Client: The target is a bacterial WGR domain-containing protein: MSPEPICLRFENVTPPHRKFYEVEVELSLFYPKRLVRRWGRIGARRPRSIRMVMSDPSELARQIGLIAQRRRQHGYQTVVEVRLPVIEASAA
The starting binder is a nanobody, numbered sequentially: QVQLVESGGGSVQAGGSLRLSCAASGTGYRFTELGWFRQAPGKEREGVAALTVKSGITYYADSVKGRFTVSLDNAKNTVYLQMNSLKPEDTALYYCAAVARYRVAPGLYASRIYWGQGTQVTVSA

A model of the two together, with the target as the first chain:
């Protein structure tokens, strides 16, 4: 099984572009996971940000895949990717 | 590496009290949530209580509201569960849980959930 990404950063630095797009899976012990998306110009102090509640784990993976596909179609490249294996959720 | 060490479990008669502690340690991490889960034999693990470290927002399972109190010593990264008016139904293995967030690049973070090994609470009639 493929690990699910929990943090991604994309950048488009093909001139004249200098922009980024980030995805973070925000975890909670008691509430549904949230998908946080941030974007803007590289170096901006207050980038745009939106947050989506993801009640269904399969919907989370699908949304991340769609975001990644759209970013690549718009000239972004992945510069950071952090994944957590699907079966790694066992207790310590 | 993050470690969670529970203590304070034991046996008590119904109506009694216990205080659980969980010391969370690790370098390069910030804890965003700390909390307690429990699992009784033959049952699924369930959430008991948690809090957010930054804002202090608390959550309690309905079955423990008014009897249990979760609290945090932020300086020691230690979460407590004060359990009052204990019932035999509270008998379970109690686990500490933490959400830890770490920096992967400037301004970019990832998070994981960590679990302790558990401490037994037994409430006799």
């Amino acid at each position: 099984m493929s690990p699910e990404p929990i943090c991604l950063r994309f950048e488009n630095v093909t001139p004249p572009h200098r922009k980024f797009y980030e995805v973070e899976v925000e975890l909670s012990l008691f509430y549904p996971k949230r998908l946080v998306r941030r974007w803007g110009r590289i170096g901006a102090r207050r980038p745009r940000s939106i947050r989506m509640v993801m009640s269904d784990p399969s919907e989370l993976a699908r949304q991340i895949g769609l975001i990644a596909q759209r970013r690549r179609q718009h000239g972004y490249q992945t510069v950071v990717e952090v994944r957590l294996p699907v079966i790694e959720a066992s207790a310590a | 590496q993050v470690q969670l060490v529970e203590s304070g479990g034991g046996s008590v008669q119904a109506g009694g009290s216990l205080r659980l502690s969980c010391a969370a340690s690790g370098t390069g991490y910030r804890f965003t949530e700390l909390g307690w889960f429990r699992q009784a034999p033959g049952k699924e693990r369930e959430g008991v209580a948690a809090l957010t470290v930054k804002s202090g927002i608390t959550y309690y399972a309905d079955s423990v509201k008014g009897r249990f109190t979760v609290s945090l010593d932020n300086a020691k990264n230690t979460v407590y569960l004060q359990m009052n008016s204990l019932k035999p139904e509270d008998t379970a293995l109690y686990y500490c849980a933490a959400v830890a967030r770490y920096r992967v690049a400037p301004g970019l973070y990832a998070s994981r959930i960590y679990w302790g090994q558990g401490t037994q609470v037994t409430v006799s009639a």

Consultant: Every structure and outcome here is computed, and none is confirmed by experiment.

Client: The first trial is Y29F+T52I. Neither binder residue, in CDR1 and CDR2 respectively, touches the target steadily. How is affinity affected?

Consultant: No discernible effect is predicted. Neither replacement finds steady contact, so the starting design remains the current lead.

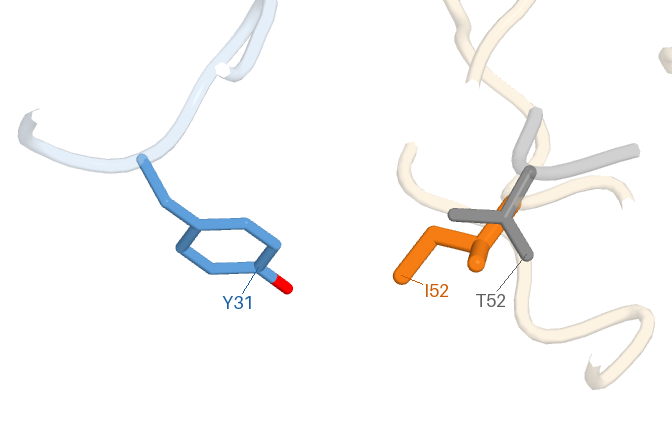
T52I near target Y31, with the old side chain gray, the new one orange and target residues blue. Each close-up shows one of several predicted models, with close polar atoms joined by dashes; only those that persist from model to model count as bonds in the text.

Client: Next is V99S+S111N+R112L in CDR3. V99 rests on target L27, S28 and L29, S111 meets L27, and R112 contacts L84 and forms a salt bridge with E88. Would this bind less well?

Consultant: Yes, less well in the model. S99 hydrogen-bonds to the target's L27 backbone, N111 only grazes the surface, and L112 keeps L84 without the salt bridge. Lost packing and charge pairing could both contribute.

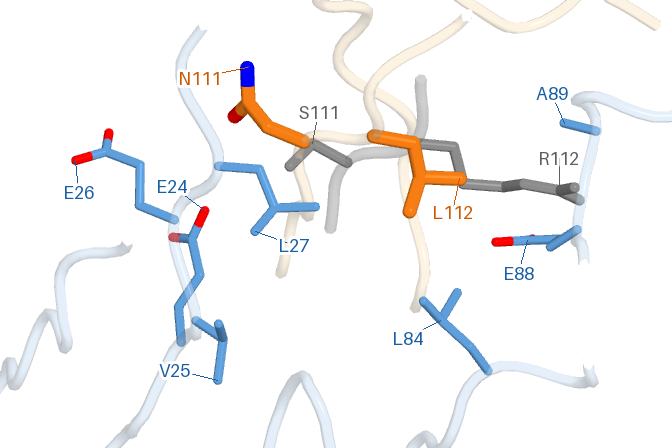
R112L and S111N with target E26, L27, L84 and E88.

Client: Is binding preserved with L34W+Y59F+R112A? L34 in CDR1 brushes target L29, Y59 in CDR2 lies against F30, and R112 meets L84 and E88.

Consultant: No, predicted binding is reduced. W34 stays marginal, F59 loses steady contact, and A112 only skims target L27 and L84. Either loss might be responsible.

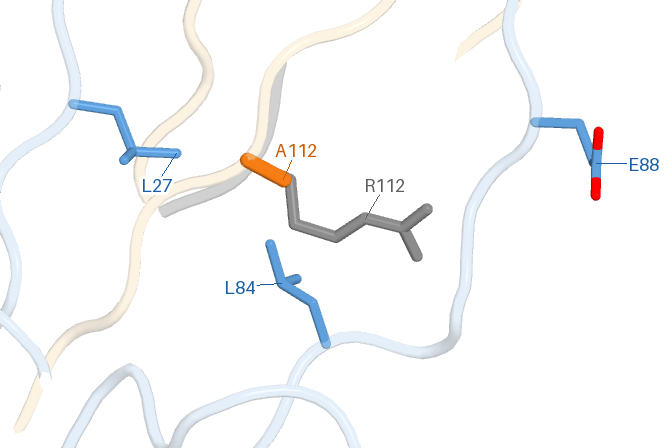
R112A with target L27, L84 and E88.

Client: Should I expect a boost from S111I, where the serine sits against target L27?

Consultant: No, expect a steep decline. The variant has no reliable predicted placement. Isoleucine branches close to the backbone and may fit this loop poorly, but that is conjecture.

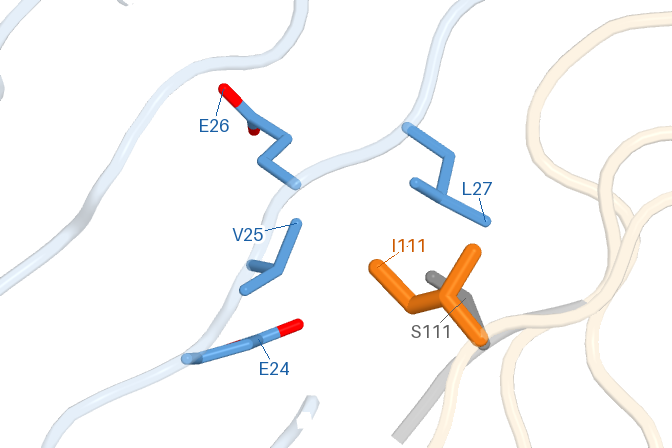
S111I overlaid on the earlier pose, with target E24, V25, E26 and L27.

Client: Evaluate Y109H+I113Y in CDR3. Y109 grazes target C7 and E24, while I113 lies on L27 and L29.

Consultant: Predicted affinity increases, making this the current lead. H109 remains peripheral. Y113 keeps both target leucines and adds a hydrogen bond to the S28 backbone, a plausible explanation, though the swaps aren't separated.

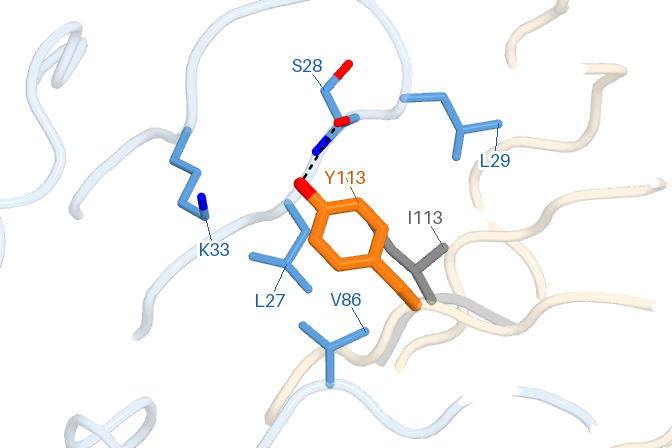
I113Y with target L27, S28 and L29.

Client: Would V99P+Y102D+L108F, all in CDR3, bind less well? V99 covers target L27 through L29, Y102 brushes V82, and L108 nestles against C7, R9, E22 and V80.

Consultant: Yes, far less well by prediction, with no dependable arrangement of the complex. Proline may distort the loop or phenylalanine crowd its site, but no single swap can be blamed.

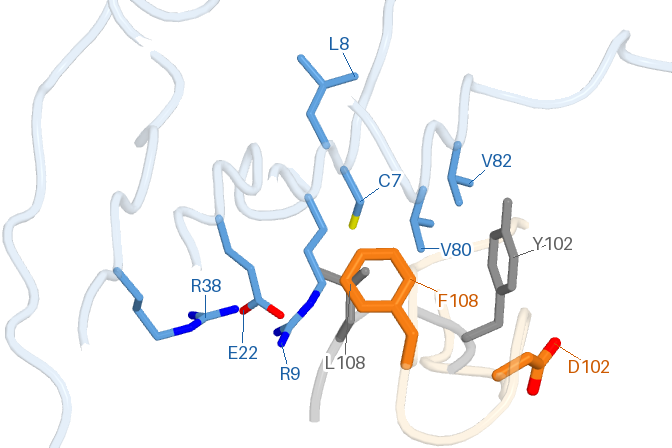
L108F and Y102D with target C7, R9, E22, V80 and V82.

Client: Does binding survive L34G+Y59N? L34 has only slight contact with target L29, and Y59 leans on F30.

Consultant: Yes, it is essentially preserved in the model, so the current lead stays. N59 keeps target F30 and hydrogen-bonds to Y31, while G34 remains marginal. Neither position seems to require a bulky side chain.

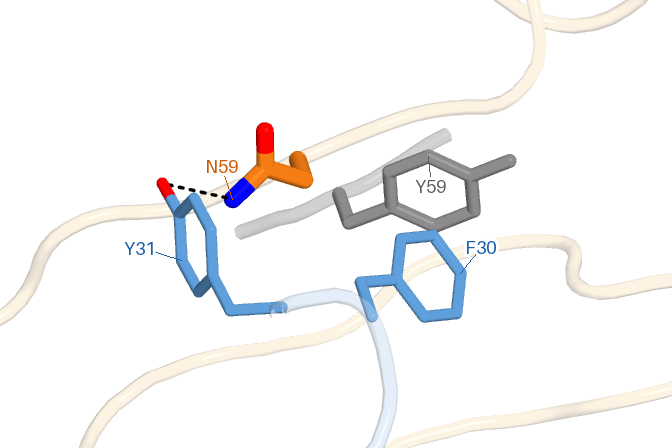
Y59N with target F30 and Y31.

Client: Is T52I alone likely to boost binding? The threonine now grazes target F30.

Consultant: No, expect no change. Isoleucine skims target F30 and Y31, and binder A50 gains contact with L29, apparently too little to matter.

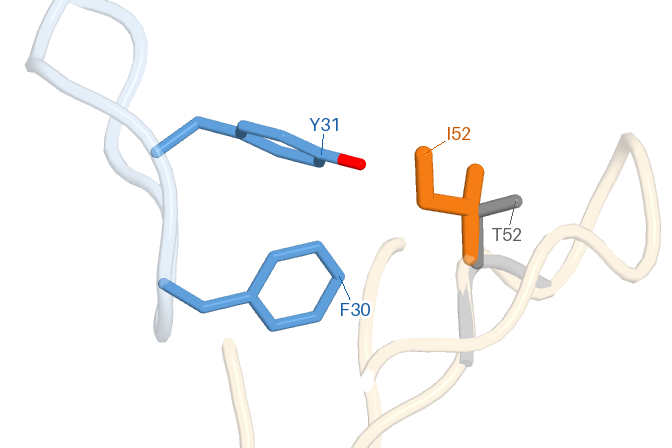
T52I with target F30 and Y31.

Client: What does Y113D do to affinity? The tyrosine covers target L27 and L29 and bonds to the S28 backbone.

Consultant: Predicted affinity decreases. Aspartate retains only target L27. A short, charged side chain probably makes a poor cover for exposed leucines.

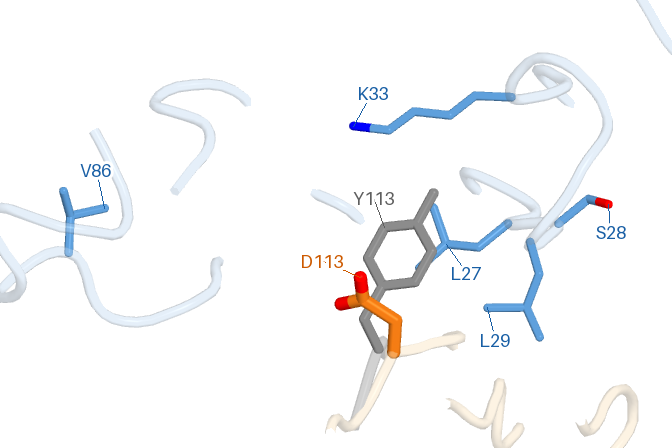
Y113D with target L27, S28 and L29.

Client: Would R112T weaken binding? In the current lead, the arginine rests on target L84 without its earlier salt bridge.

Consultant: No, it should bind about as well in the model, and isn't kept. Threonine brushes target L27, L84 and P85, while binder A50 picks up L29. Arginine seems dispensable in this background.

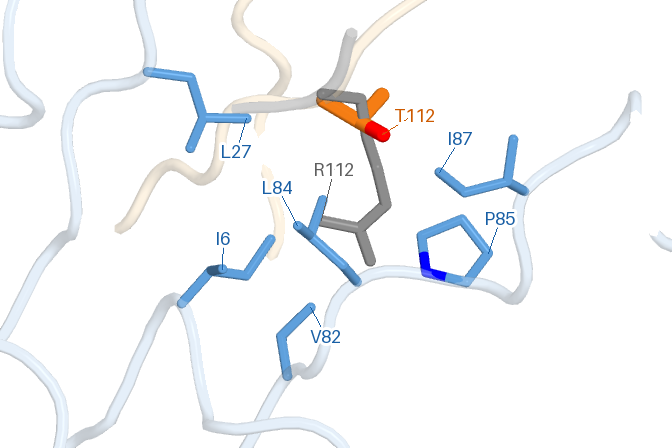
R112T with target L27, L84 and P85.

Client: Is binding preserved with V99Y+L108I+Y113P? V99 and Y113 engage the target's L27 to L29 stretch, and L108 meets C7, R9, E22 and V80.

Consultant: No, predicted binding falls sharply, and no trustworthy complex emerges. Three well-packed positions change size or shape together, so the cause is unresolved.

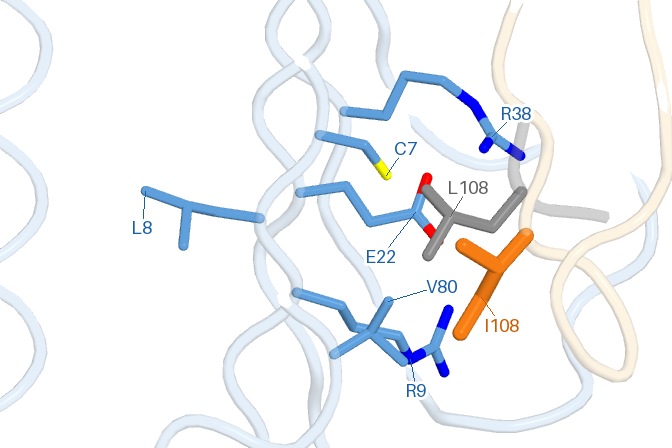
L108I with target C7, R9, E22 and V80.

Client: Should I expect S111Y to help? The serine still contacts target L27.

Consultant: Yes, a boost is predicted, and this becomes the current lead. Tyrosine spans target E26 and L27. Binder L108 now meets E24, H109's backbone hydrogen-bonds to E24, and A50 touches L29, while R101 loses its E24 salt bridge. The broad ring may seat the loop better, which suggests isoleucine's problem is shape rather than bulk.

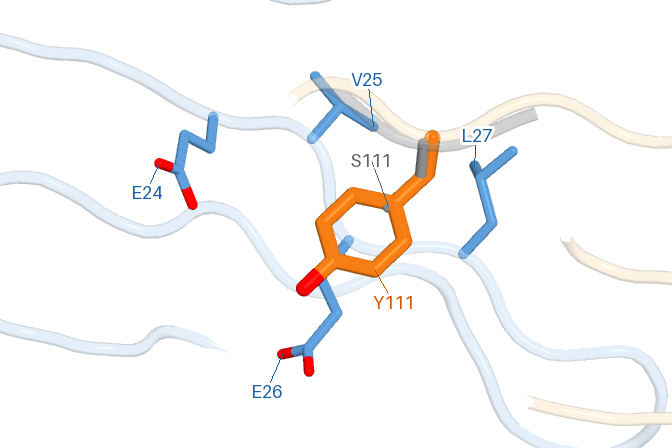
S111Y with target E24, E26 and L27.

Client: Evaluate Y29V. This binder tyrosine has no lasting target contact.

Consultant: There is no discernible effect on predicted affinity. Valine makes no steady contact either, consistent with a position outside the interface.

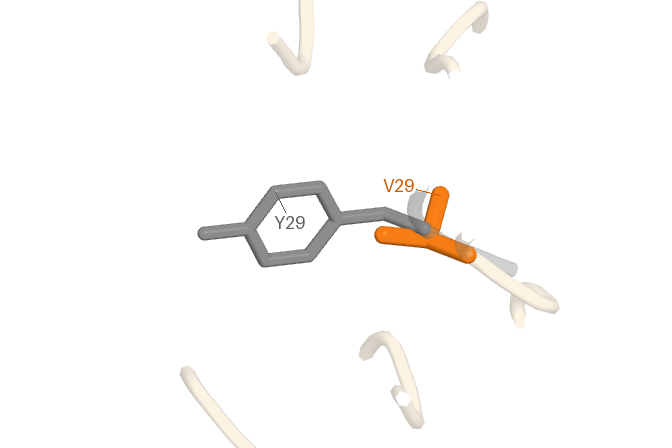
Y29V, with no target residue close enough to draw.

Client: Would T52I weaken the current lead, where the threonine lacks steady contact?

Consultant: No, predicted binding is about the same. Isoleucine doesn't engage the target either, and the swap is set aside.

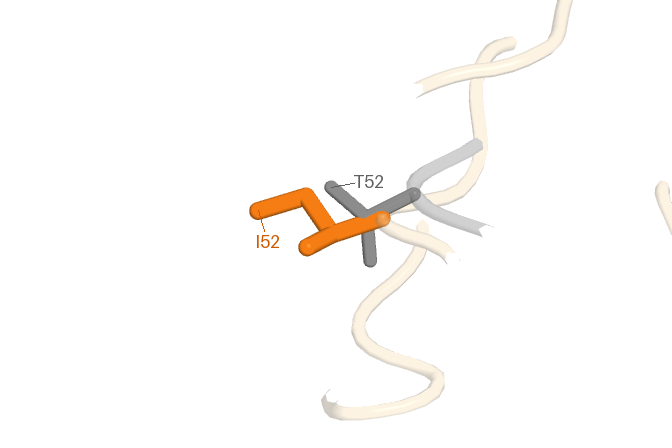
T52I, with no target residue within drawing range.

Client: Does binding hold with V104T+G107A in CDR3? V104 sits on target C7 and V82, and G107's backbone hydrogen-bonds to R38.

Consultant: No, it is greatly reduced in the prediction. T104 only grazes target V82, and A107 brushes E22 without the R38 bond. Threonine adds polarity at a hydrophobic contact, and alanine may forbid a backbone shape that glycine allows. Either could matter.

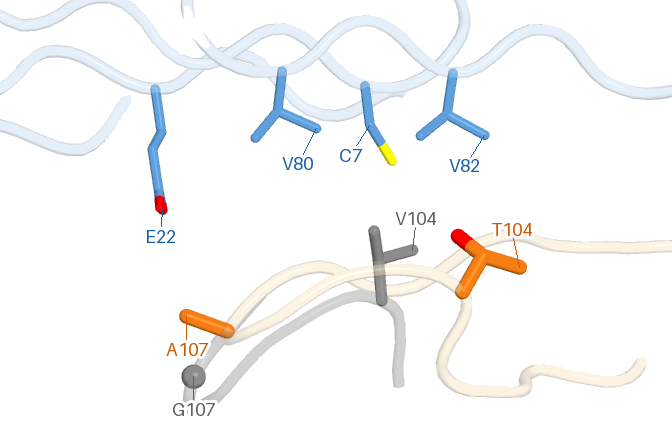
V104T and G107A with target C7, E22, V80 and V82.

Client: Should I expect a boost from T52I+Y102F+R112Y? T52 has no steady contact, Y102 skims target I6 and V82, and R112 now just brushes L27 and P85.

Consultant: Yes, a boost is predicted, and all three swaps enter the current lead. Y112 settles against target I6 and P85, nonpolar partners that suit a ring. Neither I52 nor F102 makes steady contact, so Y112 is the likeliest contributor, though it isn't tested alone.

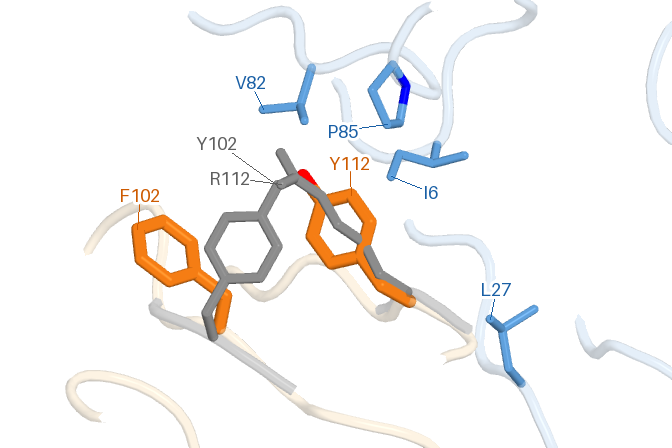
R112Y and Y102F with target I6, L27, V82 and P85.

Client: How does L34Q+Y59T+Y113F affect affinity? L34 grazes target L29, Y59 contacts F30 and Y31, and Y113 covers L27 and L29 while bonding to the S28 backbone.

Consultant: No clear effect is predicted, so the current lead stands. Q34 stays marginal, T59 keeps target F30, and binder A97 loses L29. F113 lies across target L27 through L29 without the hydrogen bond, suggesting that the ring matters more than its hydroxyl.

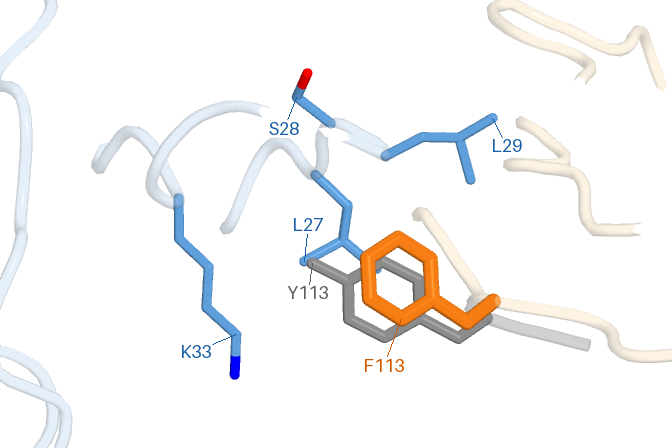
Y113F with target L27, S28 and L29.

Client: Would E33Y+Y113N bind less well? E33 in CDR1 touches and hydrogen-bonds to target S28 and the L29 backbone, and Y113 engages L27 through L29.

Consultant: Yes, predicted binding is far weaker, with no convincing placement. Removing both a carboxylate and a ring plausibly undermines the grip on this target loop, though their shares are unknown.

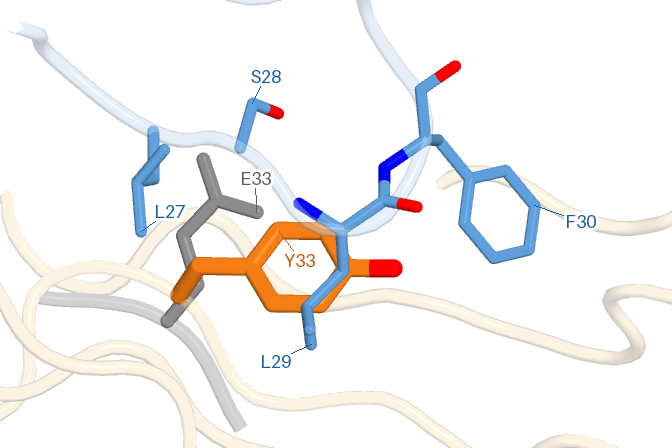
E33Y overlaid on the earlier pose, with target L27, S28, L29 and F30.

Client: Which design is best overall?

Consultant: The one carrying T52I+Y102F+Y109H+S111Y+R112Y+I113Y. Its predicted binding is far better than the start's, and its interface is modelled with confidence.
Its sequence is: QVQLVESGGGSVQAGGSLRLSCAASGTGYRFTELGWFRQAPGKEREGVAALIVKSGITYYADSVKGRFTVSLDNAKNTVYLQMNSLKPEDTALYYCAAVARFRVAPGLHAYYYYWGQGTQVTVSA

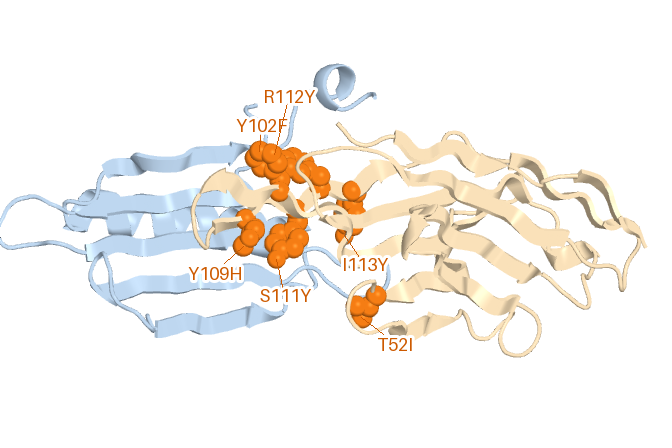
The whole final complex, with the target pale blue, the binder pale orange and side chains differing from the start as orange spheres.

Client: What does this target want from a binder?

Consultant: The predictions favor hydrophobic cover for the target loop from L27 to Y31. Binder F37, A50, Y59, A97 and V99 supply it, with E33 adding hydrogen bonds. They also favor rings in CDR3: tyrosine at 111 against target E26 and L27, tyrosine at 112 against I6 and P85, and tyrosine or apparently phenylalanine at 113 over L27 and L29.

On the target's strands, the favored arrangement keeps the binder's nonpolar V104 and L108 near C7, V80 and V82, with backbone hydrogen bonds from G107 to target R38 and H109 to target E24. Binder positions 29, 34, 52 and 59 tolerate several substitutions, and the starting salt bridges appear dispensable.

The predictions argue against isoleucine at 111 and aspartate at 113. They also advise caution with prolines in CDR3 and with replacing binder E33, V99, V104, G107 or L108, though that evidence comes only from combined swaps.